Nanobody substitutions against a ProP effector

The target is a ProP effector from Niveibacterium, possibly a single domain of the full protein. The site considered here spans helices and neighbouring loops, where hydrophobic side chains lie among histidines and a few charged residues.

Target sequence: MFRAWQPLAIGVDKQLIALHPEFPVKALKTALLIHTRSLPYYRNMAKATQRFALDGSIAGEVTDQQRKYASEQIGEIQRKRAEARRAAEEAEKARKAEELRQQKLQLLVSKFGGDKT

The starting binder is a nanobody (VHH) of 119 residues: EVQLVESGGGLVQPGRSLTLSCAASGFTSGNELEGWYRQAPGKQRELVAAIFLSYAYYADSVKGRFTISRDNAKNSIYLQMNSLRPEDTALYYCARGGFDYSGRLGAYWGQGTQVTVSS

Predicted structure:
């Protein structure tokens, strides 16, 4: 179910905690939070009608409001990724320009700065 | 039938490395929560490392020395143990949450592989 990004039943965290009492609760909840806020999960939530328990049974529904929220989150994630991509491109251009400048300076120093003994 | 089979244990000198493997069979779905536990003589079983989805967790005593990984194609998990210490001596167990062929959700355990770190 998790690798298929199926909509998860409400309370699935409590079920996992009960089945794995030796597993740190904070780590389990953090992993579920990351999973349910991911783009693949929102894509499935945006088109889904049903939620699933750990045993694969239907355990609740995905409402119209929840599908709409998922669609809005997809848009927000894609916008943030586009912004980050543009920022990374500008930073890479600046880094390459500085590397070229440093290479030219190093070449000049090696050719002319060594005229002394 | 559900099976977890550990391998890779042995006797090694302090500072050396070992790789433990855990092969799983008999599950119908999900290796959502998988981990390595250990038990030294006279001590309680403790969690060493676990992987849930893409998130890895480590006990403080092994952080920076041990790495858990998963190979979904082989239905296996691994524990890379570097810079081994005598305190790491224990019986190491693989554990997995999942569904068997009868559709039951549960935690499943291997029989363990011995790791002994001694000079």
């Amino acid at each position: 179910m998790f690798r298929a990004w199926q909509p998860l039943a409400i309370g699935v965290d409590k079920q996992l905690i009960a089945l794995h009492p030796e597993f740190p609760v904070k780590a389990l909840k953090t992993a579920l939070l990351i999973h349910t806020r991911s783009l693949p999960y929102y894509r499935n939530m945006a088109k889904a009608t049903q939620r699933f328990a750990l045993d694969g049974s239907i355990a609740g529904e995905v409402t119209d409001q929840q599908r709409k929220y998922a669609s809005e989150q997809i848009g927000e994630i894609q916008r943030k990724r586009a912004e980050a991509r543009r920022a990374a491109e500008e930073a890479e251009k600046a880094r390459k320009a500085e590397e070229l400048r440093q290479q030219k300076l190093q070449l000049l120093v090696s050719k002319f700065g060594g005229d002394k003994t | 039938e559900v099976q977890l089979v550990e391998s890779g244990g042995g006797l090694v000198q302090p500072g050396r490395s070992l790789t433990l493997s855990c092969a799983a069979s008999g599950f119908t779905s999900g290796n959502e929560l998988e981990g390595w536990y250990r038990q030294a003589p006279g001590k309680q079983r403790e969690l060493v490392a676990a992987i849930f989805l893409s998130y890895a967790y480590y006990a403080d005593s092994v952080k920076g020395r041990f790495t858990i990984s998963r190979d979904n194609a082989k239905n296996s998990i691994y524990l890379q143990m570097n810079s081994l210490r005598p305190e790491d001596t224990a019986l190491y167990y693989c554990a997995r949450g999942g569904f068997d062929y009868s559709g039951r959700l549960g935690a499943y355990w291997g029989q363990g592989t011995q790791v002994t770190v001694s000079s």

Numbering runs sequentially along each chain, not by an antibody scheme. Every structure and binding outcome here is computed, and none is measured. Each round is compared with the reference, the best design so far, which changes only when predicted affinity rises.

The starting design cannot be placed reliably on the target, so its residues have no assigned contacts. What does Glu32→Arg, in the binder's CDR1 loop, do? Predicted affinity is lower. The substitution reverses a charge, but the variant also lacks a dependable pose, so no contact explains the loss.

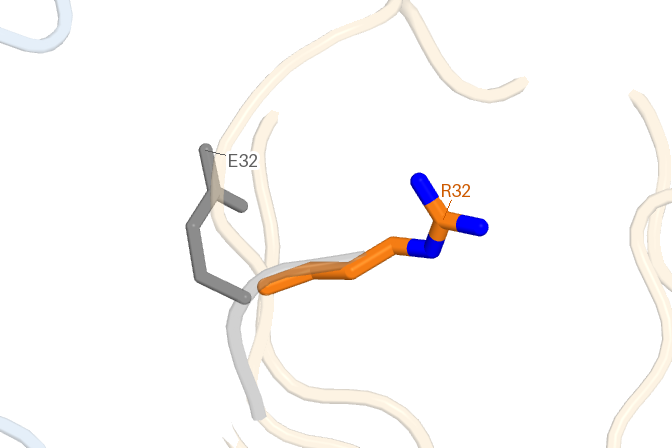
Overlay of Glu32→Arg, with the old side chain gray and the new one orange; target residues, blue in close-ups, are too distant to appear here. Each close-up shows one of several predicted models, with close polar atoms joined by dashes; the description keeps to bonds found in a majority of the models.

Does Asn31→Ser, which shortens a polar side chain in CDR1, make a difference? Predicted affinity is essentially unchanged. The binder's placement remains uncertain, and the starting design stays the reference.

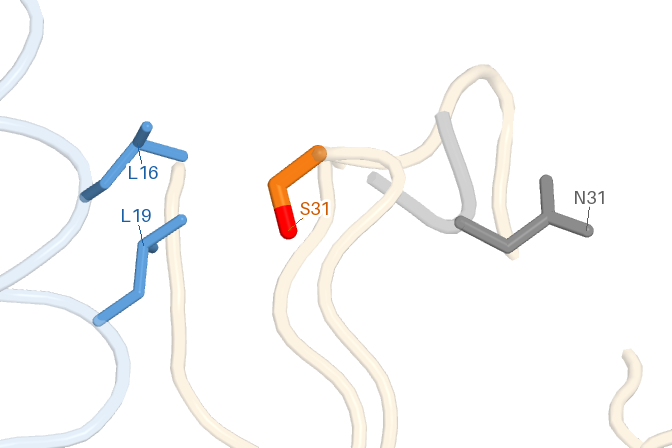
Overlay of Asn31→Ser with target Leu16 and Leu19.

What about Leu33→Ile/Gly97→Ala, which moves a side-chain branch in CDR1 and adds a methyl group in CDR3? The pair lowers predicted affinity. No trustworthy pose emerges, and the two effects cannot be separated.

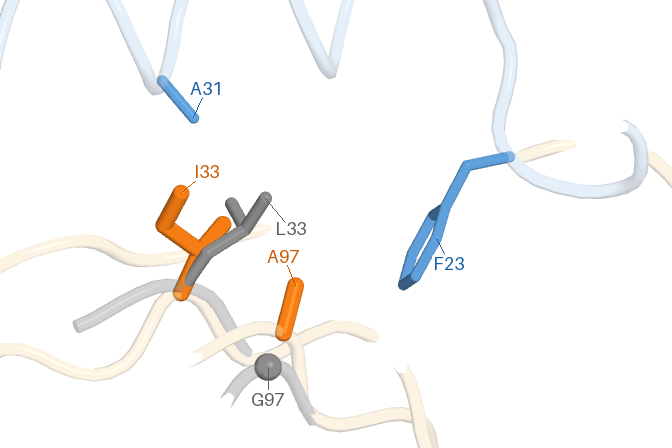
Overlay of Leu33→Ile/Gly97→Ala with target Phe23 and Ala31.

How does the binder fare with Phe52→Arg/Phe99→Trp, putting a positive charge in CDR2 and a larger ring in CDR3? Its predicted affinity is lower. The complex is still unresolved, and either substitution could be responsible.

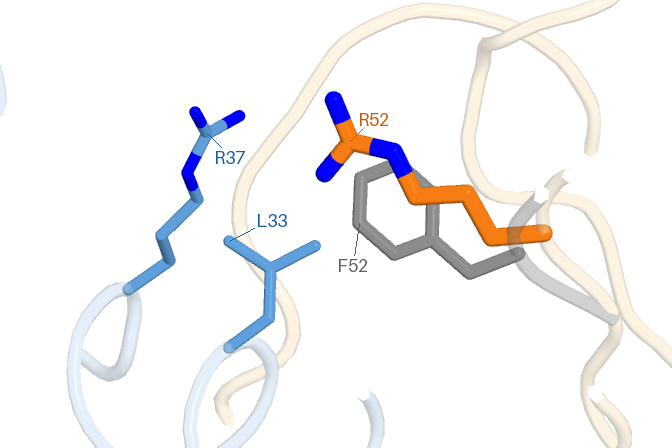
Overlay of Phe52→Arg with the target's Leu33 and Arg37.

What happens when Leu33→Tyr gives CDR1 an aromatic ring with a hydroxyl group? Predicted affinity falls. With no reliable placement, the structural cause is unknown.

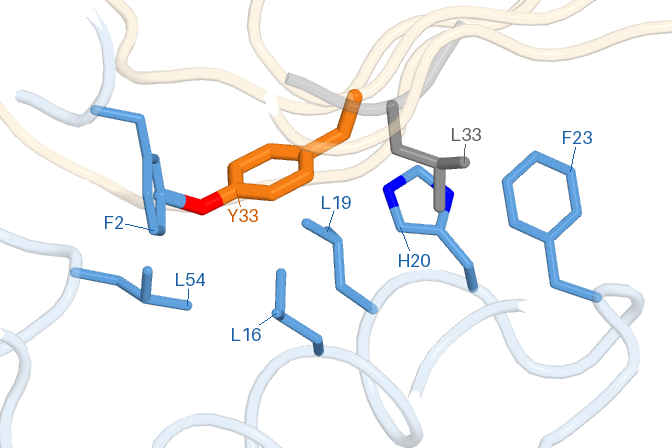
Leu33→Tyr with target residues including Leu16, His20 and Phe23.

What comes of Ala50→Leu, which adds hydrophobic bulk to CDR2? The result is lower predicted affinity. The larger side chain brings no settled pose, so there are no contacts to interpret.

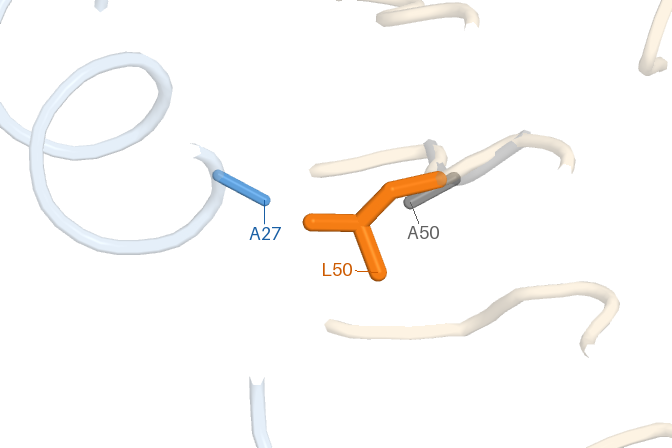
Overlay of Ala50→Leu with target Ala27.

How does Leu33→Asp, exchanging a hydrophobic CDR1 side chain for a short acid, compare with the reference? It is lower in predicted affinity. Its position on the target is again uncertain, and the starting design is retained.

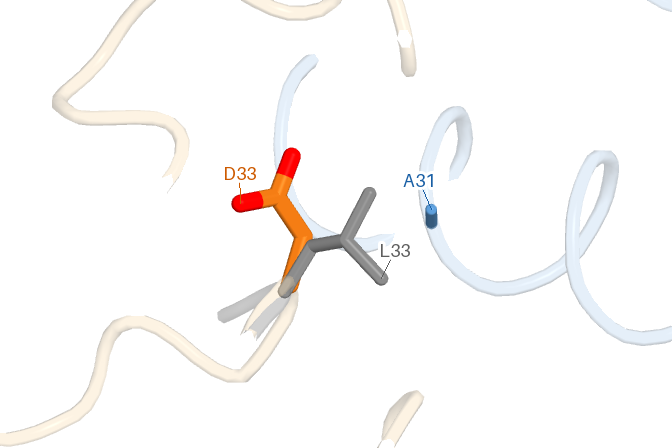
Overlay of Leu33→Asp with target Ala31.

What follows from Phe52→Leu, which keeps this CDR2 position hydrophobic but removes its ring? Predicted affinity is higher, and the variant becomes the reference. A credible pose now appears, with binder Leu52 resting against target Phe23, Leu28 and Ala31. The smaller, branched side chain probably fits this nonpolar patch more comfortably than a broad ring.

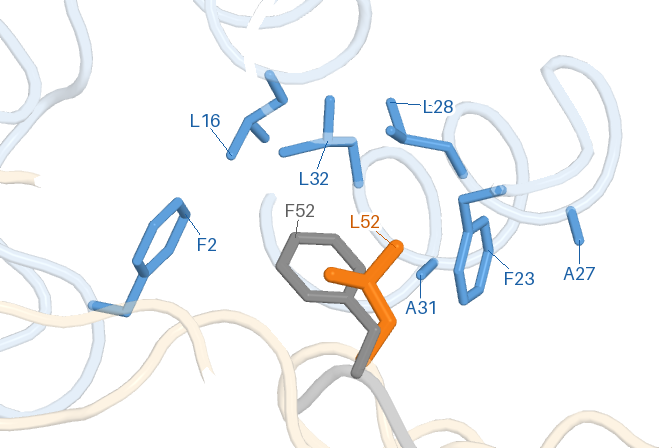
Phe52→Leu with target residues including Phe23, Leu28 and Ala31.

In this reference, Glu32 of CDR1 lies against target Phe2 and Leu16 and hydrogen-bonds to His20. What does Glu32→Leu do? It lowers predicted affinity, so glutamate stays. The variant can no longer be placed with confidence, which suggests that the glutamate's contacts help hold this particular design in position.

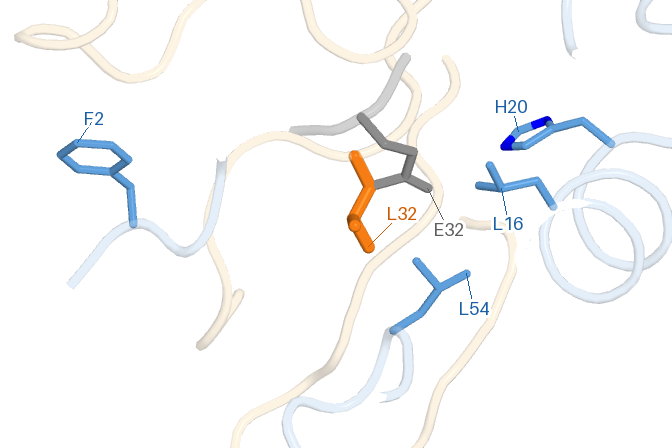
Glu32→Leu with target Phe2, Leu16, His20 and Leu54.

Leu53 of CDR2 touches target Phe2, Leu32 and His35. What is the effect of Leu53→Phe? Predicted affinity rises, and the substitution is carried forward. The ring keeps those partners and also reaches target Leu8, while binder Ala107 gains contact with target Leu19. This hydrophobic region seems to have room that leucine leaves unfilled.

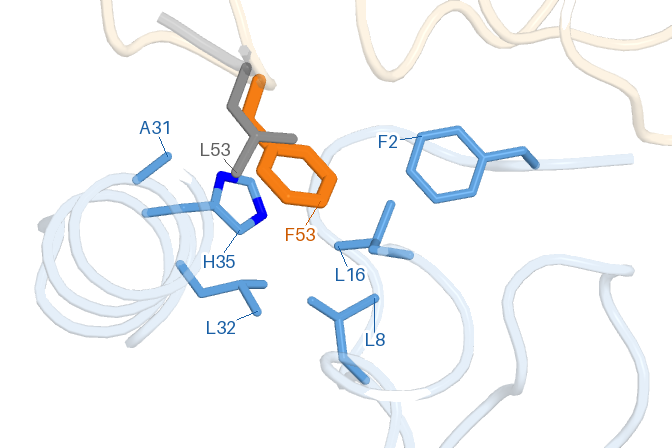
Leu53→Phe with target residues including Phe2, Leu8, Leu32 and His35.

Gly30 of CDR1 only grazes target Phe2, as Gly97 of CDR3 does target His20. How does Gly30→Ser/Gly97→Thr turn out? Predicted affinity is lower, and neither substitution is kept. Ser30 brushes target Arg3, and Thr97 hydrogen-bonds to His20. Binder Glu32 loses its hydrogen bond and packing with His20 while gaining target Leu54, and binder Trp109 parts from target Glu22. The new bond may not repay the contacts it displaces, though neither substitution is tested alone.

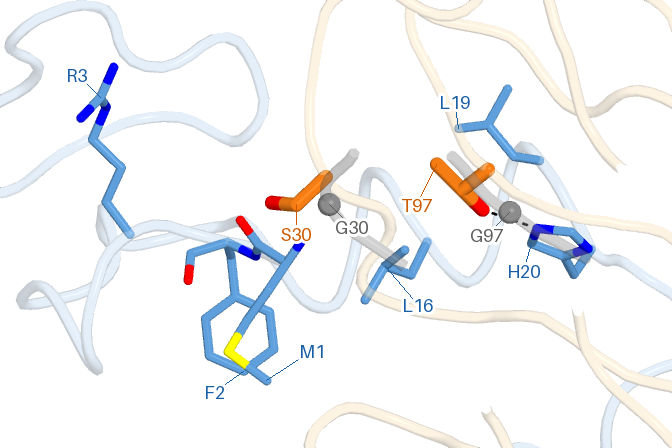
Gly30→Ser/Gly97→Thr with target residues including Phe2, Arg3 and His20.

With Phe53 in place, binder Glu32 contacts target Phe2, Leu16 and His20, hydrogen-bonding to the histidine. What does Glu32→Leu do in this setting? Predicted affinity holds about level, and the reference keeps glutamate. The leucine sits against target Phe2 and Leu54, while binder Trp109 loses target Glu22. Perhaps Phe53 anchors the binder well enough for nonpolar packing to stand in for the hydrogen bond. The cost of a substitution can depend on the rest of the design.

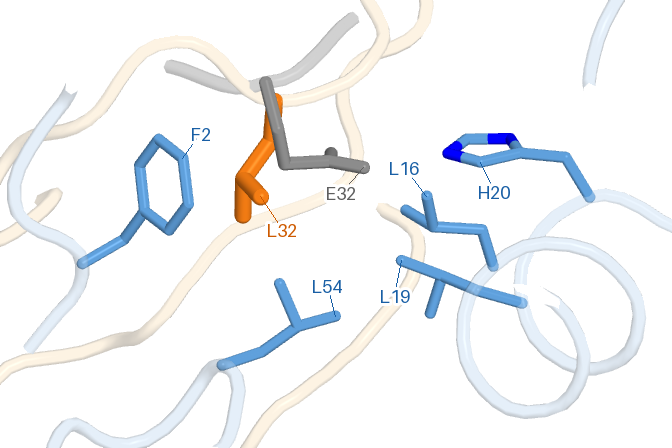
Glu32→Leu with target Phe2, Leu16, Leu19, His20 and Leu54.

In CDR1, Gly30 skims target Phe2, and Leu33 leans on target His20 and Phe23. What does Gly30→Ser/Leu33→Lys bring? Higher predicted affinity makes this the new reference. Ser30 meets target Phe2 and Ala4, while Lys33 keeps the leucine's partners and adds a salt bridge to target Glu22. Lysine plausibly suits this spot because its carbon chain can pack while its charged tip reaches the acid, but the gain belongs to the pair.

Other contacts move too. Binder Tyr37 gains a hydrogen bond to target Glu22, and binder Ser29 and Phe53 reach target Met1 and Ala31, respectively. Binder Arg45 loses its salt bridge to Glu22, and binder Leu47 and Ala107 leave target Pro24 and Leu19.

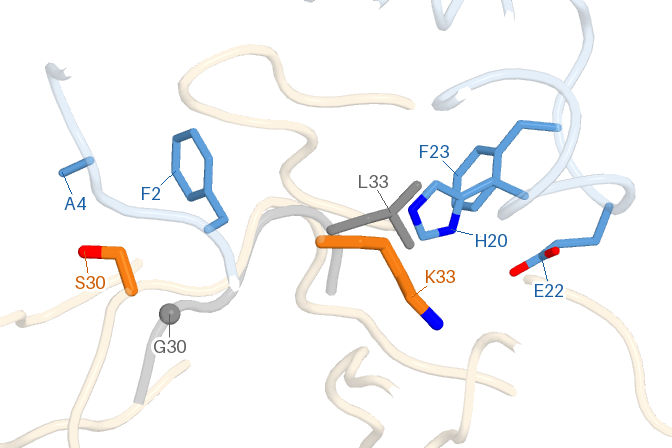
Gly30→Ser/Leu33→Lys with target Phe2, Ala4, His20, Glu22 and Phe23.

Binder Ser30 now lies against target Phe2 and Ala4. What does the extra methyl group of Ser30→Thr change? Predicted affinity is higher, and threonine joins the reference. It makes only glancing contact with target Arg3 and Ala4, so the contacts do not explain the gain. An effect on the shape of CDR1 is one possibility.

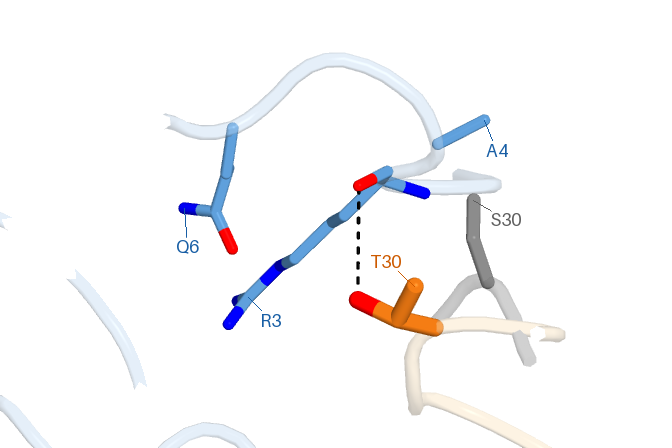
Overlay of Ser30→Thr with target Arg3, Ala4 and Gln6.

Binder Glu32 here touches target Leu16 and Leu54 and hydrogen-bonds to His20. What if Glu32→Asp keeps the charge but shortens the chain? Predicted affinity is far lower, and glutamate is retained. The pose shifts, leaving Asp32 against target Phe2. Binder Lys33, Tyr37 and Leu52 lose packing with target His20, Glu22 and Leu28, respectively. New contacts, including binder Phe99 on target Leu16 and a re-formed salt bridge from Lys33 to Glu22, do not compensate. Aspartate may offer neither the reach of glutamate nor the nonpolar surface of leucine.

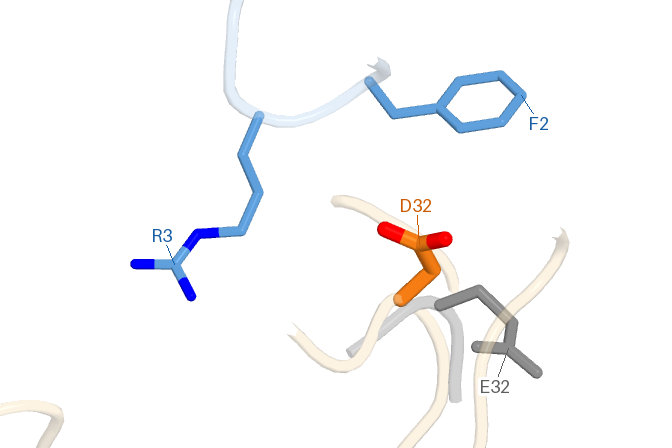
Overlay of Glu32→Asp with target Phe2 and Arg3.

Binder Thr30 lightly touches target Arg3 and Ala4, while Phe53 nestles among target Leu8, Leu16, Ala31, Leu32 and His35. What results from Thr30→Gln/Phe53→Glu? Predicted affinity drops steeply, and the reference stands. No reliable pose remains. Placing an acid in a largely hydrophobic pocket is the likely cause, although this round cannot exclude a role for Gln30.

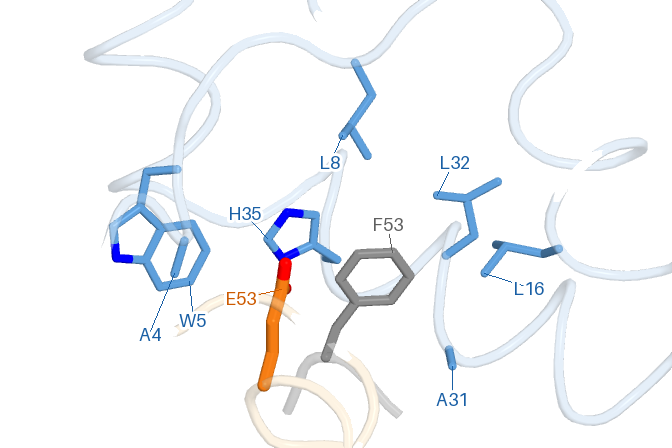
Overlay of Phe53→Glu with target residues including Leu8, Leu16, Ala31, Leu32 and His35.

With binder Thr30 just within reach of target Arg3 and Ala4, how does Thr30→Asp fare? Its predicted affinity is much lower, so threonine stays. Yet Asp30 packs against target Met1, Phe2 and Arg3 and hydrogen-bonds to their backbone, and binder Glu32 gains Phe2. Target Arg3 also ends up near binder Arg70 and Arg96, and repulsion between these positive charges may outweigh the added contacts.

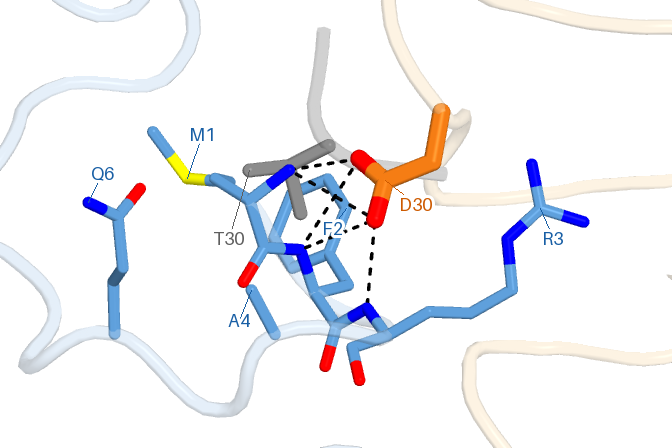
Thr30→Asp with target Met1, Phe2, Arg3, Ala4 and Gln6.

Phe99 of CDR3 rests on target Asp55. What does Phe99→Arg do beside this acid? Predicted affinity comes out lower, and phenylalanine is kept. The arginine hydrogen-bonds to the backbone of Asp55 without forming a salt bridge, probably too little return for the lost ring packing.

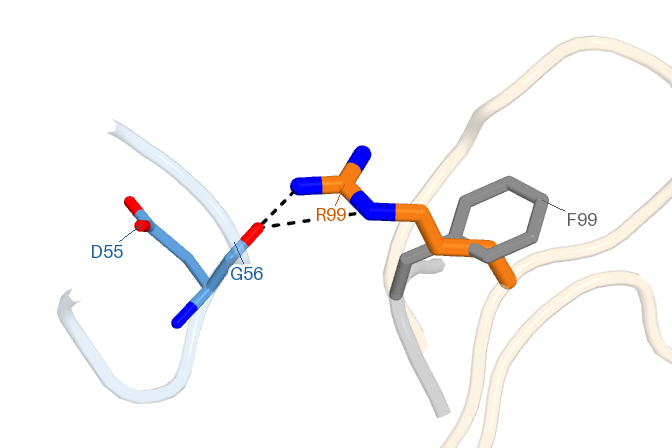
Overlay of Phe99→Arg with target Asp55 and Gly56.

The best design overall is the reference from the Ser30→Thr round, which carries Gly30→Thr/Leu33→Lys/Phe52→Leu/Leu53→Phe relative to the start. Its predicted affinity is far higher than the starting design's, and its interface is modelled with moderate confidence.

Final sequence: EVQLVESGGGLVQPGRSLTLSCAASGFTSTNEKEGWYRQAPGKQRELVAAILFSYAYYADSVKGRFTISRDNAKNSIYLQMNSLRPEDTALYYCARGGFDYSGRLGAYWGQGTQVTVSS

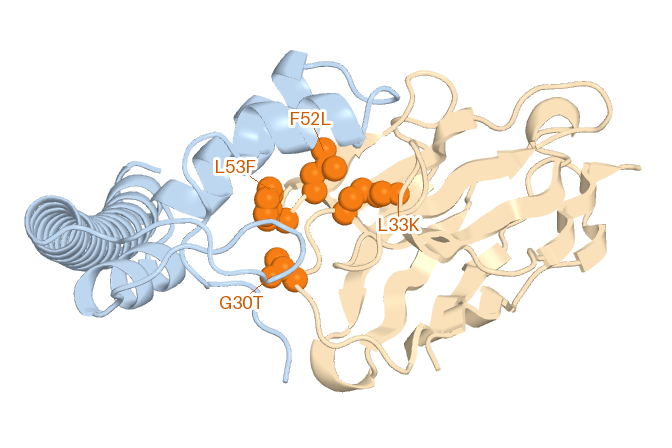
The whole final complex, with the target pale blue, the binder pale orange and the side chains that differ from the start as orange spheres.

The predictions favor a binder whose CDR2 matches the target's hydrophobic surface in shape. That means leucine at binder position 52, against target Phe23, Leu28 and Ala31, and phenylalanine at 53, reaching Leu8, Leu16, Leu32 and His35. Each is supported by a single substitution. Around them, binder Ala50 meets target Phe23, Tyr55 covers Thr30, Ala31 and Ile34, and Tyr57 covers Phe23, Pro24 and Ala27. Framework Tyr37 and Leu47 both contact target Glu22, though alternatives to these residues and to the CDR2 tyrosines are untested.

In CDR1, the predictions favor threonine at 30 and a glutamate at 32 long enough to reach target His20, with leucine tolerated there only in the design carrying Phe53. Lysine at 33 packs against target His20 and Phe23, but its benefit is not isolated and its salt bridge is absent from the final model. They disfavor aspartate at binder positions 30, 32 and 33, arginine in place of the ring at 99 and, on the weaker evidence of paired substitutions, a charge at 52 or 53 or a replacement for glycine at 97.